# Varying a minibinder against a Burkholderia cupin protein

The target was a cupin type-2 domain-containing protein from Burkholderia.

Target sequence: MKLGLNESLARLDEAGTLFTTLFRHGTLDVELYRPRIEDKQKPHTRDEVYAIATGTSRFVVDGRECEVAAGDVLFVPAHAEHRFIGFSDDFSTWVFFYGPEGGERNA

Starting binder sequence: GALERRKRRIERSLRGAIPRVLGRAAARLRRARSEAARRRVYKRSPDEFLDAQQDIQADITAEVKAHANRDQLFAVIRREAKRFQRRLRRLAAQ

The predicted pose of the binder on its target:
Amino acid sequence: MKLGLNESLARLDEAGTLFTTLFRHGTLDVELYRPRIEDKQKPHTRDEVYAIATGTSRFVVDGRECEVAAGDVLFVPAHAEHRFIGFSDDFSTWVFFYGPEGGERNA
Amino acid sequence: GALERRKRRIERSLRGAIPRVLGRAAARLRRARSEAARRRVYKRSPDEFLDAQQDIQADITAEVKAHANRDQLFAVIRREAKRFQRRLRRLAAQ
């Protein structure tokens, strides 16, 4: 199964929301997210991966900052404070939540 | 229960935001002197409504234990977003 980026962005626009869930399987949730004005998200209780789809941004996680662009991948562990800042007007990102509440642990 | 209370809070908040955002859009449209100025209002107004959604969506993203609870809360947001979109289109048609 394929989630096309342009089709997924159209689904998000039709929803009229900042993000929408596009696919679920087991513990995996796949979303598309386009923050507007300010990214006000709060820590999540599961591990999270971003795959930047369009545009550019800075990204802050646990007080550390980096620049990201389309094609970059970010890992955010459960409960970590994080947000995008200074994102471009066309910024969008795939979001993957997976695993247990509290995040995965090494055995 | 707690899910129904959260749904009602989301609905009340967004229903209150809709007339505020549309009222600002209408005032801006009355002052617009060009098609470019009108286009800026139609670009700005959806972003203002999305901003009103953001605190609520952050609470939904933090909800972890029941995917069905998240879906039901998100459905309320989608319904109110469609209501906003319809009303904005009516305003644009005037």

Every structure and every change in binding here was computed from a model's prediction of the interface, not measured.

## The second helix and its neighbour

Round 1 tried D55A+D59E, and computed binding held about level. Both positions lay on the binder's second helix. D55 had only grazed the target's K40, and alanine made no lasting contact, while the longer E59 just reached the target's K42. Neither position seemed to carry much load, and the starting design remained the running best.

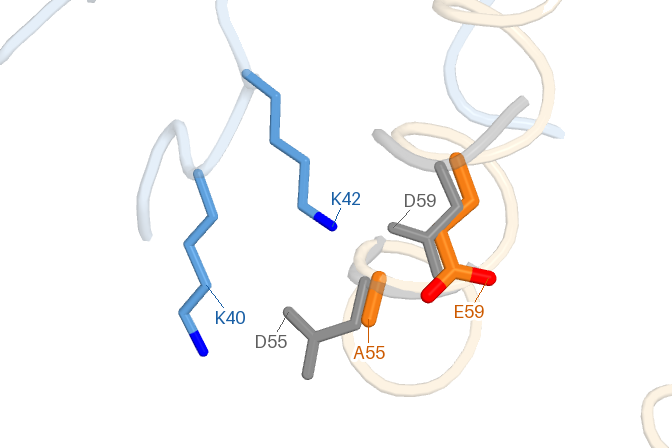
D55A+D59E beside the target's K40 and K42, with old side chains in gray, new ones in orange and target residues in blue. Each close-up shows one of several predicted models, with close polar atoms joined by dashes; some don't hold up in repeat predictions, and the text doesn't count them.

With Q54G in round 2, computed binding went up, giving a new running best. The glutamine had rested against the target's L18 and K40 and hydrogen-bonded to the backbone of R36 and E38. Glycine gave up nearly all of that, but the binder's D51 gained hydrogen bonds to the target's E38 and K40, and the binder's Q57 met the target's Q41. Removing the side chain may have let its neighbours settle closer.

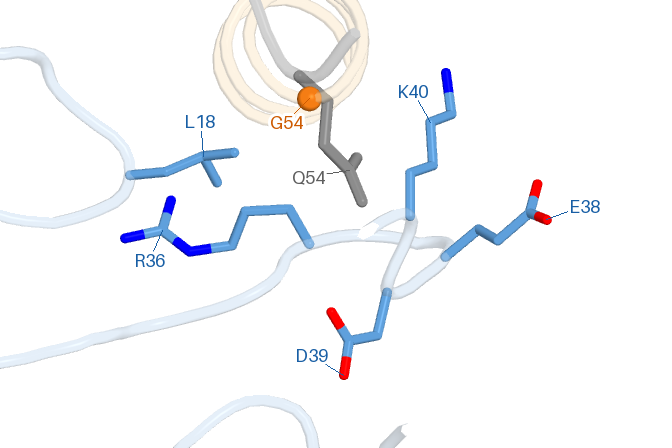
Q54G with the target's L18, R36, E38 and K40.

Round 3 combined Q53Y+R78V, and computed binding went down sharply. The binder's Q53 had hydrogen-bonded to the target backbone at G16 and L18, while R78, on the binder's third helix, had leaned on the target's A15. The variant could not be placed reliably on the target, so there were no new contacts to read. The pair was dropped.

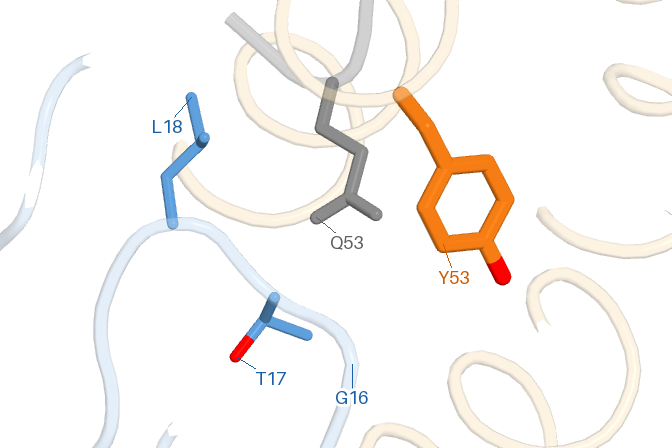
Q53Y near the target's G16, T17 and L18.

F74V, in round 4, left computed binding essentially unchanged. On the third helix, the binder's ring had covered the target's F19 and T20, whereas valine only skimmed F19. Gains elsewhere, including a salt bridge from the binder's D59 to the target's K42, may have offset the loss. The running best kept F74.

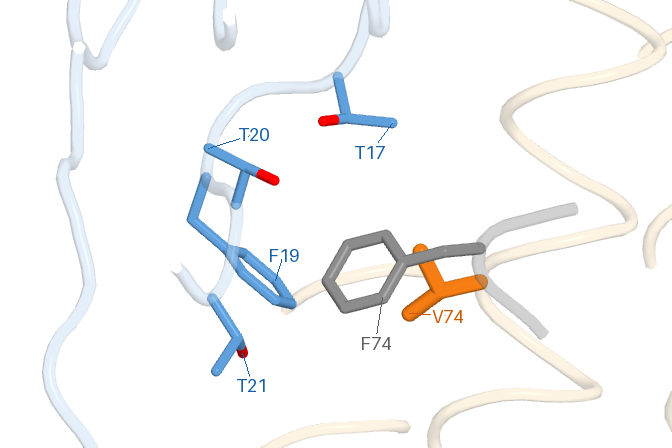
F74V alongside the target's T17, F19 and T20.

## The loop between the second and third helices

Round 5 made the substitution K65N, and computed binding rose. This binder lysine had formed a salt bridge with the target's E101; asparagine instead hydrogen-bonded to the target's R46. A short, neutral, polar side chain plausibly suited a patch that held a positive charge as well as a negative one. The running best now carried Q54G+K65N.

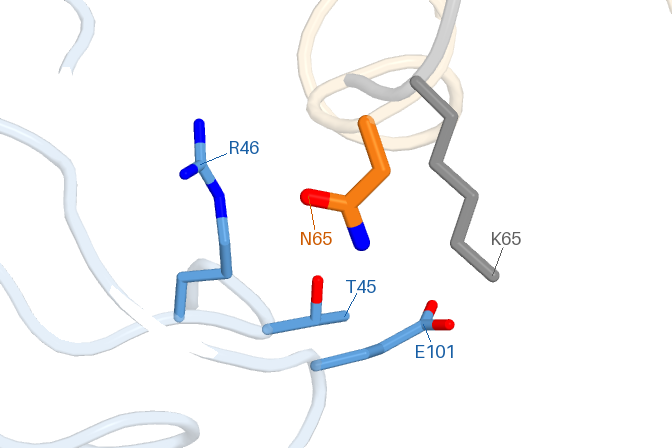
K65N among the target's T45, R46 and E101.

## The binding face of the second helix

In round 6, Q57I sent computed binding down. The binder's glutamine had lain against the target's L18, F19 and Q41 and hydrogen-bonded to its Y33. Isoleucine kept the hydrophobic partners, L18 and F19, but lost the polar ones, suggesting that this site rewarded a polar tip. Q57 stayed.

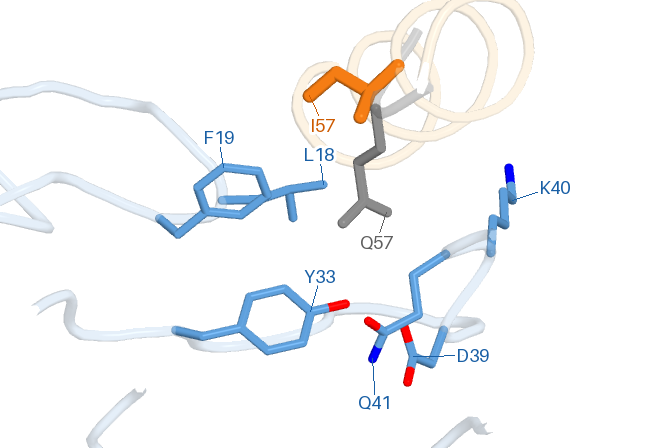
Q57I with the target's L18, F19, Y33 and Q41.

Round 7 tested Q53M, and computed binding fell steeply. Methionine, similar in length to glutamine but lacking its amide, merely brushed the target's G16 and T17. The hydrogen bonds to the target backbone at G16 and L18 disappeared, which probably explained the fall, and the substitution was set aside.

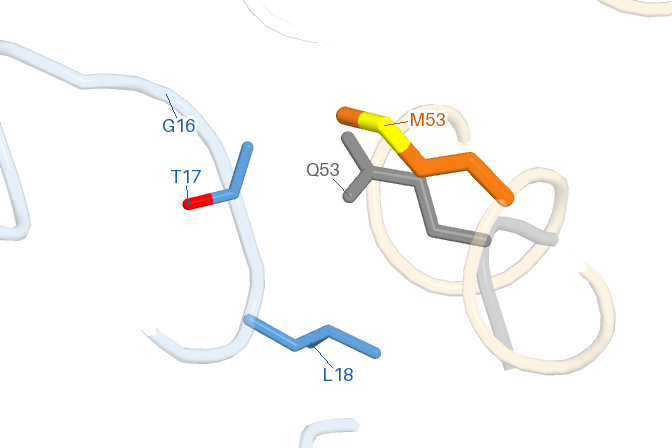
Q53M next to the target's G16, T17 and L18.

D47Y followed in round 8, taking computed binding far down. The binder's aspartate had made a salt bridge with the target's R36. Tyrosine lay against the target's R36 and I37 and even hydrogen-bonded to the I37 backbone, but the charge pairing was gone, and the binder's D51 lost its hold on the target's K40. The added contact apparently could not replace those salt bridges, so D47 remained.

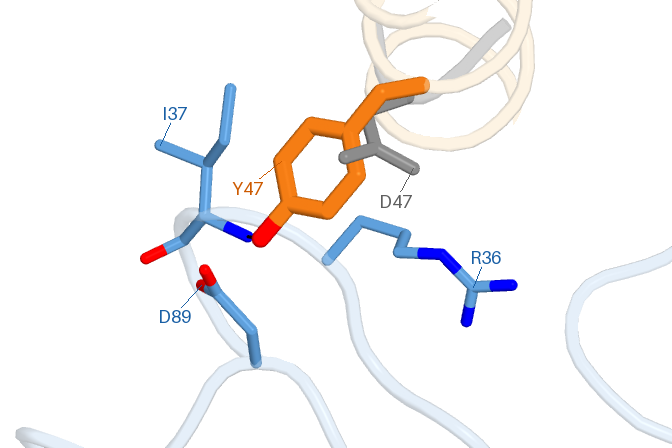
D47Y beside the target's R36, I37 and D89.

Round 9 paired D51L+N65K, and computed binding dropped a long way. Leucine still touched the target's I37, but lost the aspartate's hydrogen bonds to the target's E38 and K40 and its salt bridge with K40. In the binder's loop, lysine left the target's R46 for E101, undoing round 5. Either change could have hurt, and their shares could not be separated. Neither was kept.

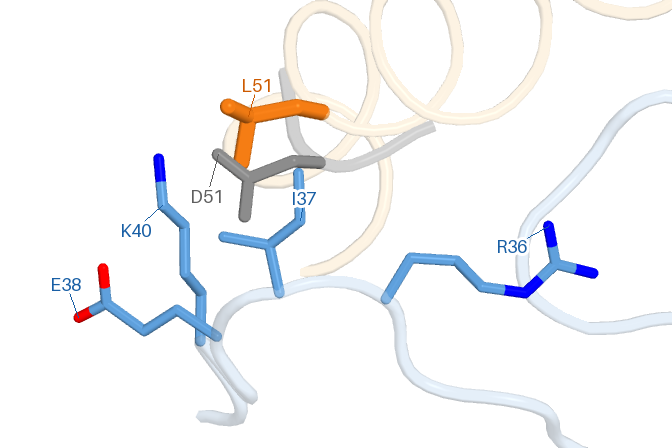
D51L with the target's I37, E38 and K40.

With G54Q+V64A in round 10, computed binding went down. The restored glutamine hydrogen-bonded to the target backbone at E38 and K40, while the binder's D51 lost its hydrogen bond and salt bridge to that same K40. Binder position 64 made only glancing contact either way. This fitted the idea that glutamine got in D51's way, although V64A might have contributed. The running best stood.

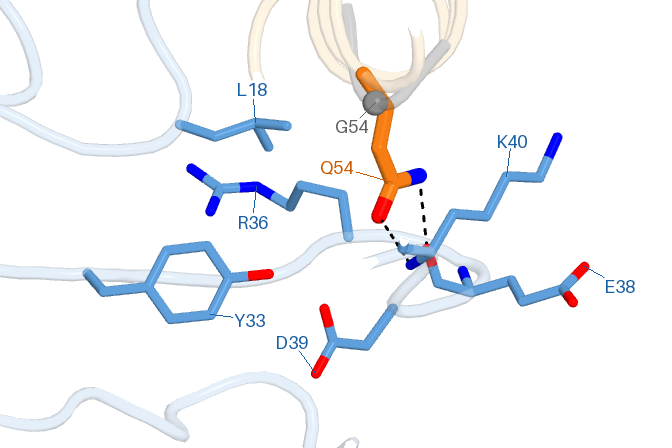
G54Q among the target's L18, E38 and K40.

Round 11 took Q53Y alone, and computed binding plunged. As in round 3, no trustworthy bound arrangement emerged, so tyrosine was enough to do the damage without R78V. Presumably its ring could not stand in for the amide against the target's G16 and L18. It was discarded.

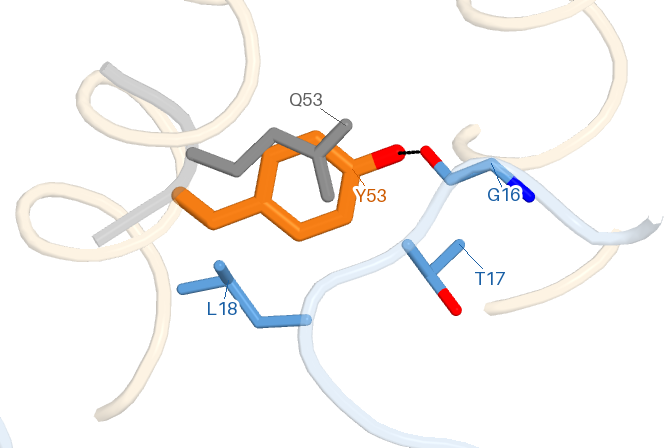
Q53Y shown with the target's G16, T17 and L18.

In round 12, Q53F drove computed binding far down too. Phenylalanine rested on the target's T17 and L18 but offered no hydrogen bonds to the backbone there. Tyrosine, methionine and phenylalanine had now all fared badly, pointing to a need for glutamine's slim, hydrogen-bonding side chain. The binder kept Q53.

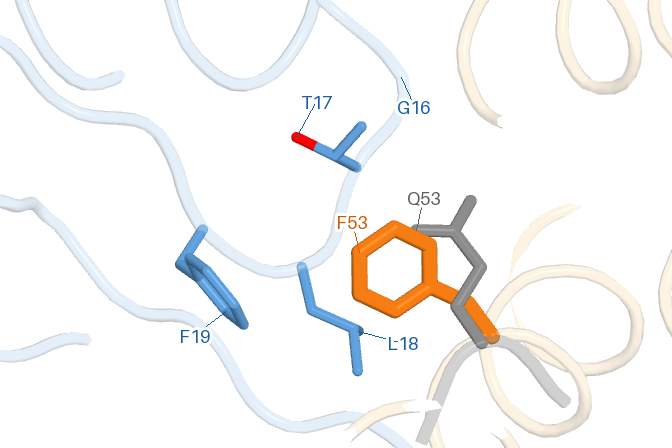
Q53F near the target's G16, T17, L18 and F19.

## Across the second helix, loop and third helix

Round 13 brought Q57L+I77T, and computed binding declined. Of the glutamine's target partners, leucine retained only F19, losing the hydrogen bond to Y33. On the binder's third helix, threonine sat against the target's T17 as isoleucine had. The loss at position 57 echoed round 6, but neither substitution was tested alone, and the pair was left behind.

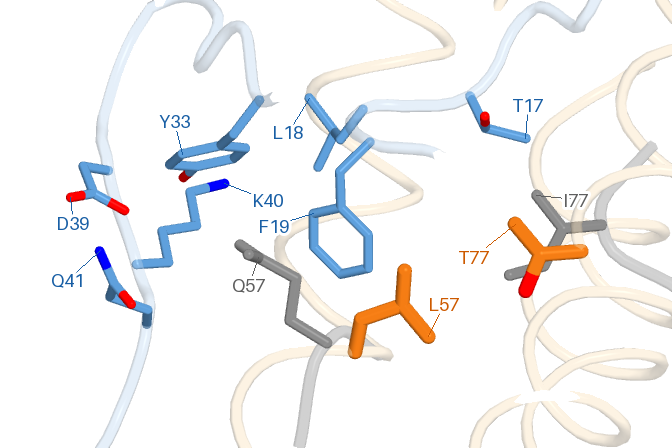
Q57L+I77T with the target's T17, F19, Y33 and Q41.

Round 14 brought I60V+R70Y, and computed binding went up. Valine preserved the second helix's contact with the target's F19. On the third helix, tyrosine traded the arginine's salt bridge with the target's E31 for a hydrogen bond. In the starting design that arginine had sat near the target's R46, so removing its charge may have eased a repulsion, though the gain could only be assigned to the pair. Both joined the running best.

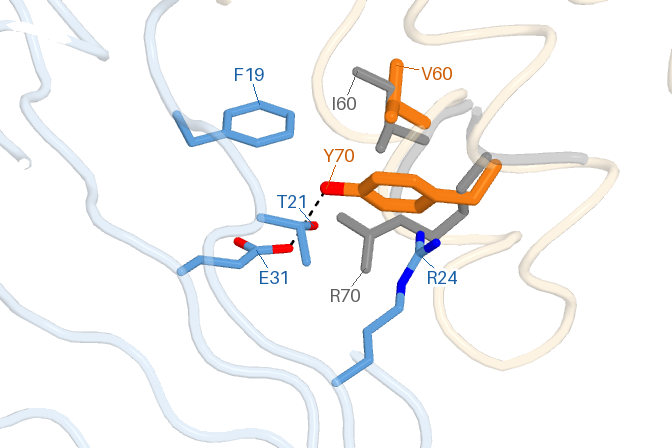
I60V+R70Y beside the target's F19, T21, R24 and E31.

N65M+F74E, in round 15, lowered computed binding. By then the binder's N65 was hydrogen-bonding to the target's T45, R46 and E101; methionine simply rested on R46. Glutamate at binder position 74 exchanged the ring's packing against the target's T17, F19 and T20 for a hydrogen bond to T20. Either loss might have mattered, and neither substitution went forward.

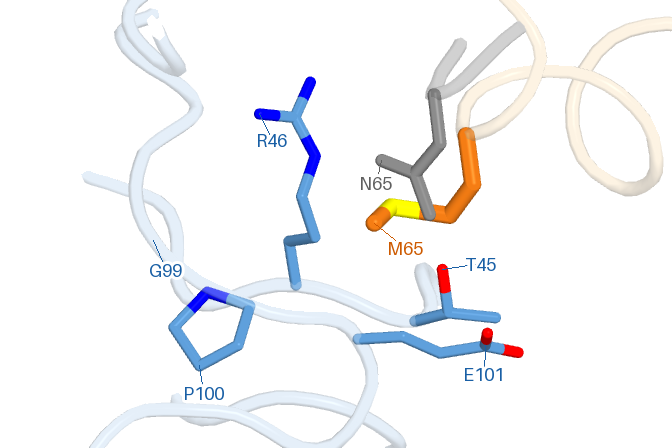
N65M among the target's T45, R46 and E101.

Round 16 tried Q57L+I77N, and computed binding went down by a wide margin. Leucine again lost the target's Y33 and Q41, and asparagine scarcely reached the target's T17. The binder's Q53 also lost its bond to the target's G16. Poorer packing at position 77 might explain a larger fall than in round 13, but the running best had changed in between. This pair was rejected.

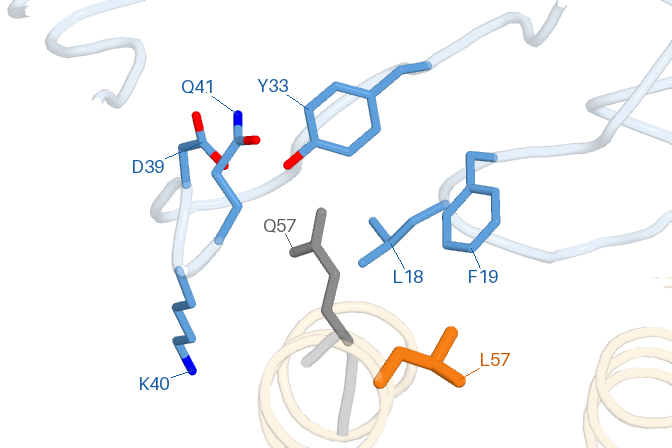
Q57L alongside the target's F19, Y33 and Q41.

## The whole interface

The best design overall came from round 14 and carried Q54G+I60V+K65N+R70Y. Its computed binding stood far above that of the start, and its interface was predicted with confidence.

Final binder sequence: GALERRKRRIERSLRGAIPRVLGRAAARLRRARSEAARRRVYKRSPDEFLDAQGDIQADVTAEVNAHANYDQLFAVIRREAKRFQRRLRRLAAQ

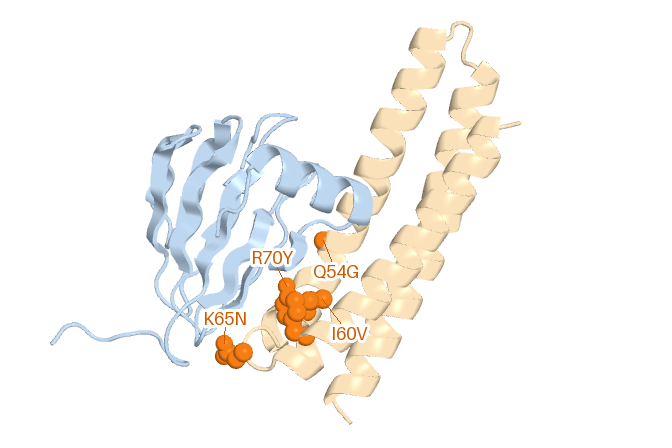
The final complex, with the target in pale blue, the binder in pale orange and side chains that differ from the start as orange spheres.

So what did this target want from a binder? The predictions favored precisely placed polar groups along the second helix: glutamine at 53 for the target backbone at G16 and L18, aspartate at 47 for the target's R36, and glutamine at 57 for the target's Y33. Aspartate at 51, facing the target's K40, appeared to belong with them, although it was only changed in a pair. At binder position 54, glycine did better than glutamine.

Beyond that helix, the predictions favored asparagine at binder position 65, bonding to the target's T45, R46 and E101, and tyrosine at 70 in combination with valine at 60. The binder's L50, V60, F74 and I77 supplied hydrophobic packing along the target's T17 to T20, with position 74 also tolerating valine. The main thing to avoid was swapping a well-placed amide or carboxylate for a hydrophobic or aromatic side chain: even when the replacement still lay against the target, computed binding went down.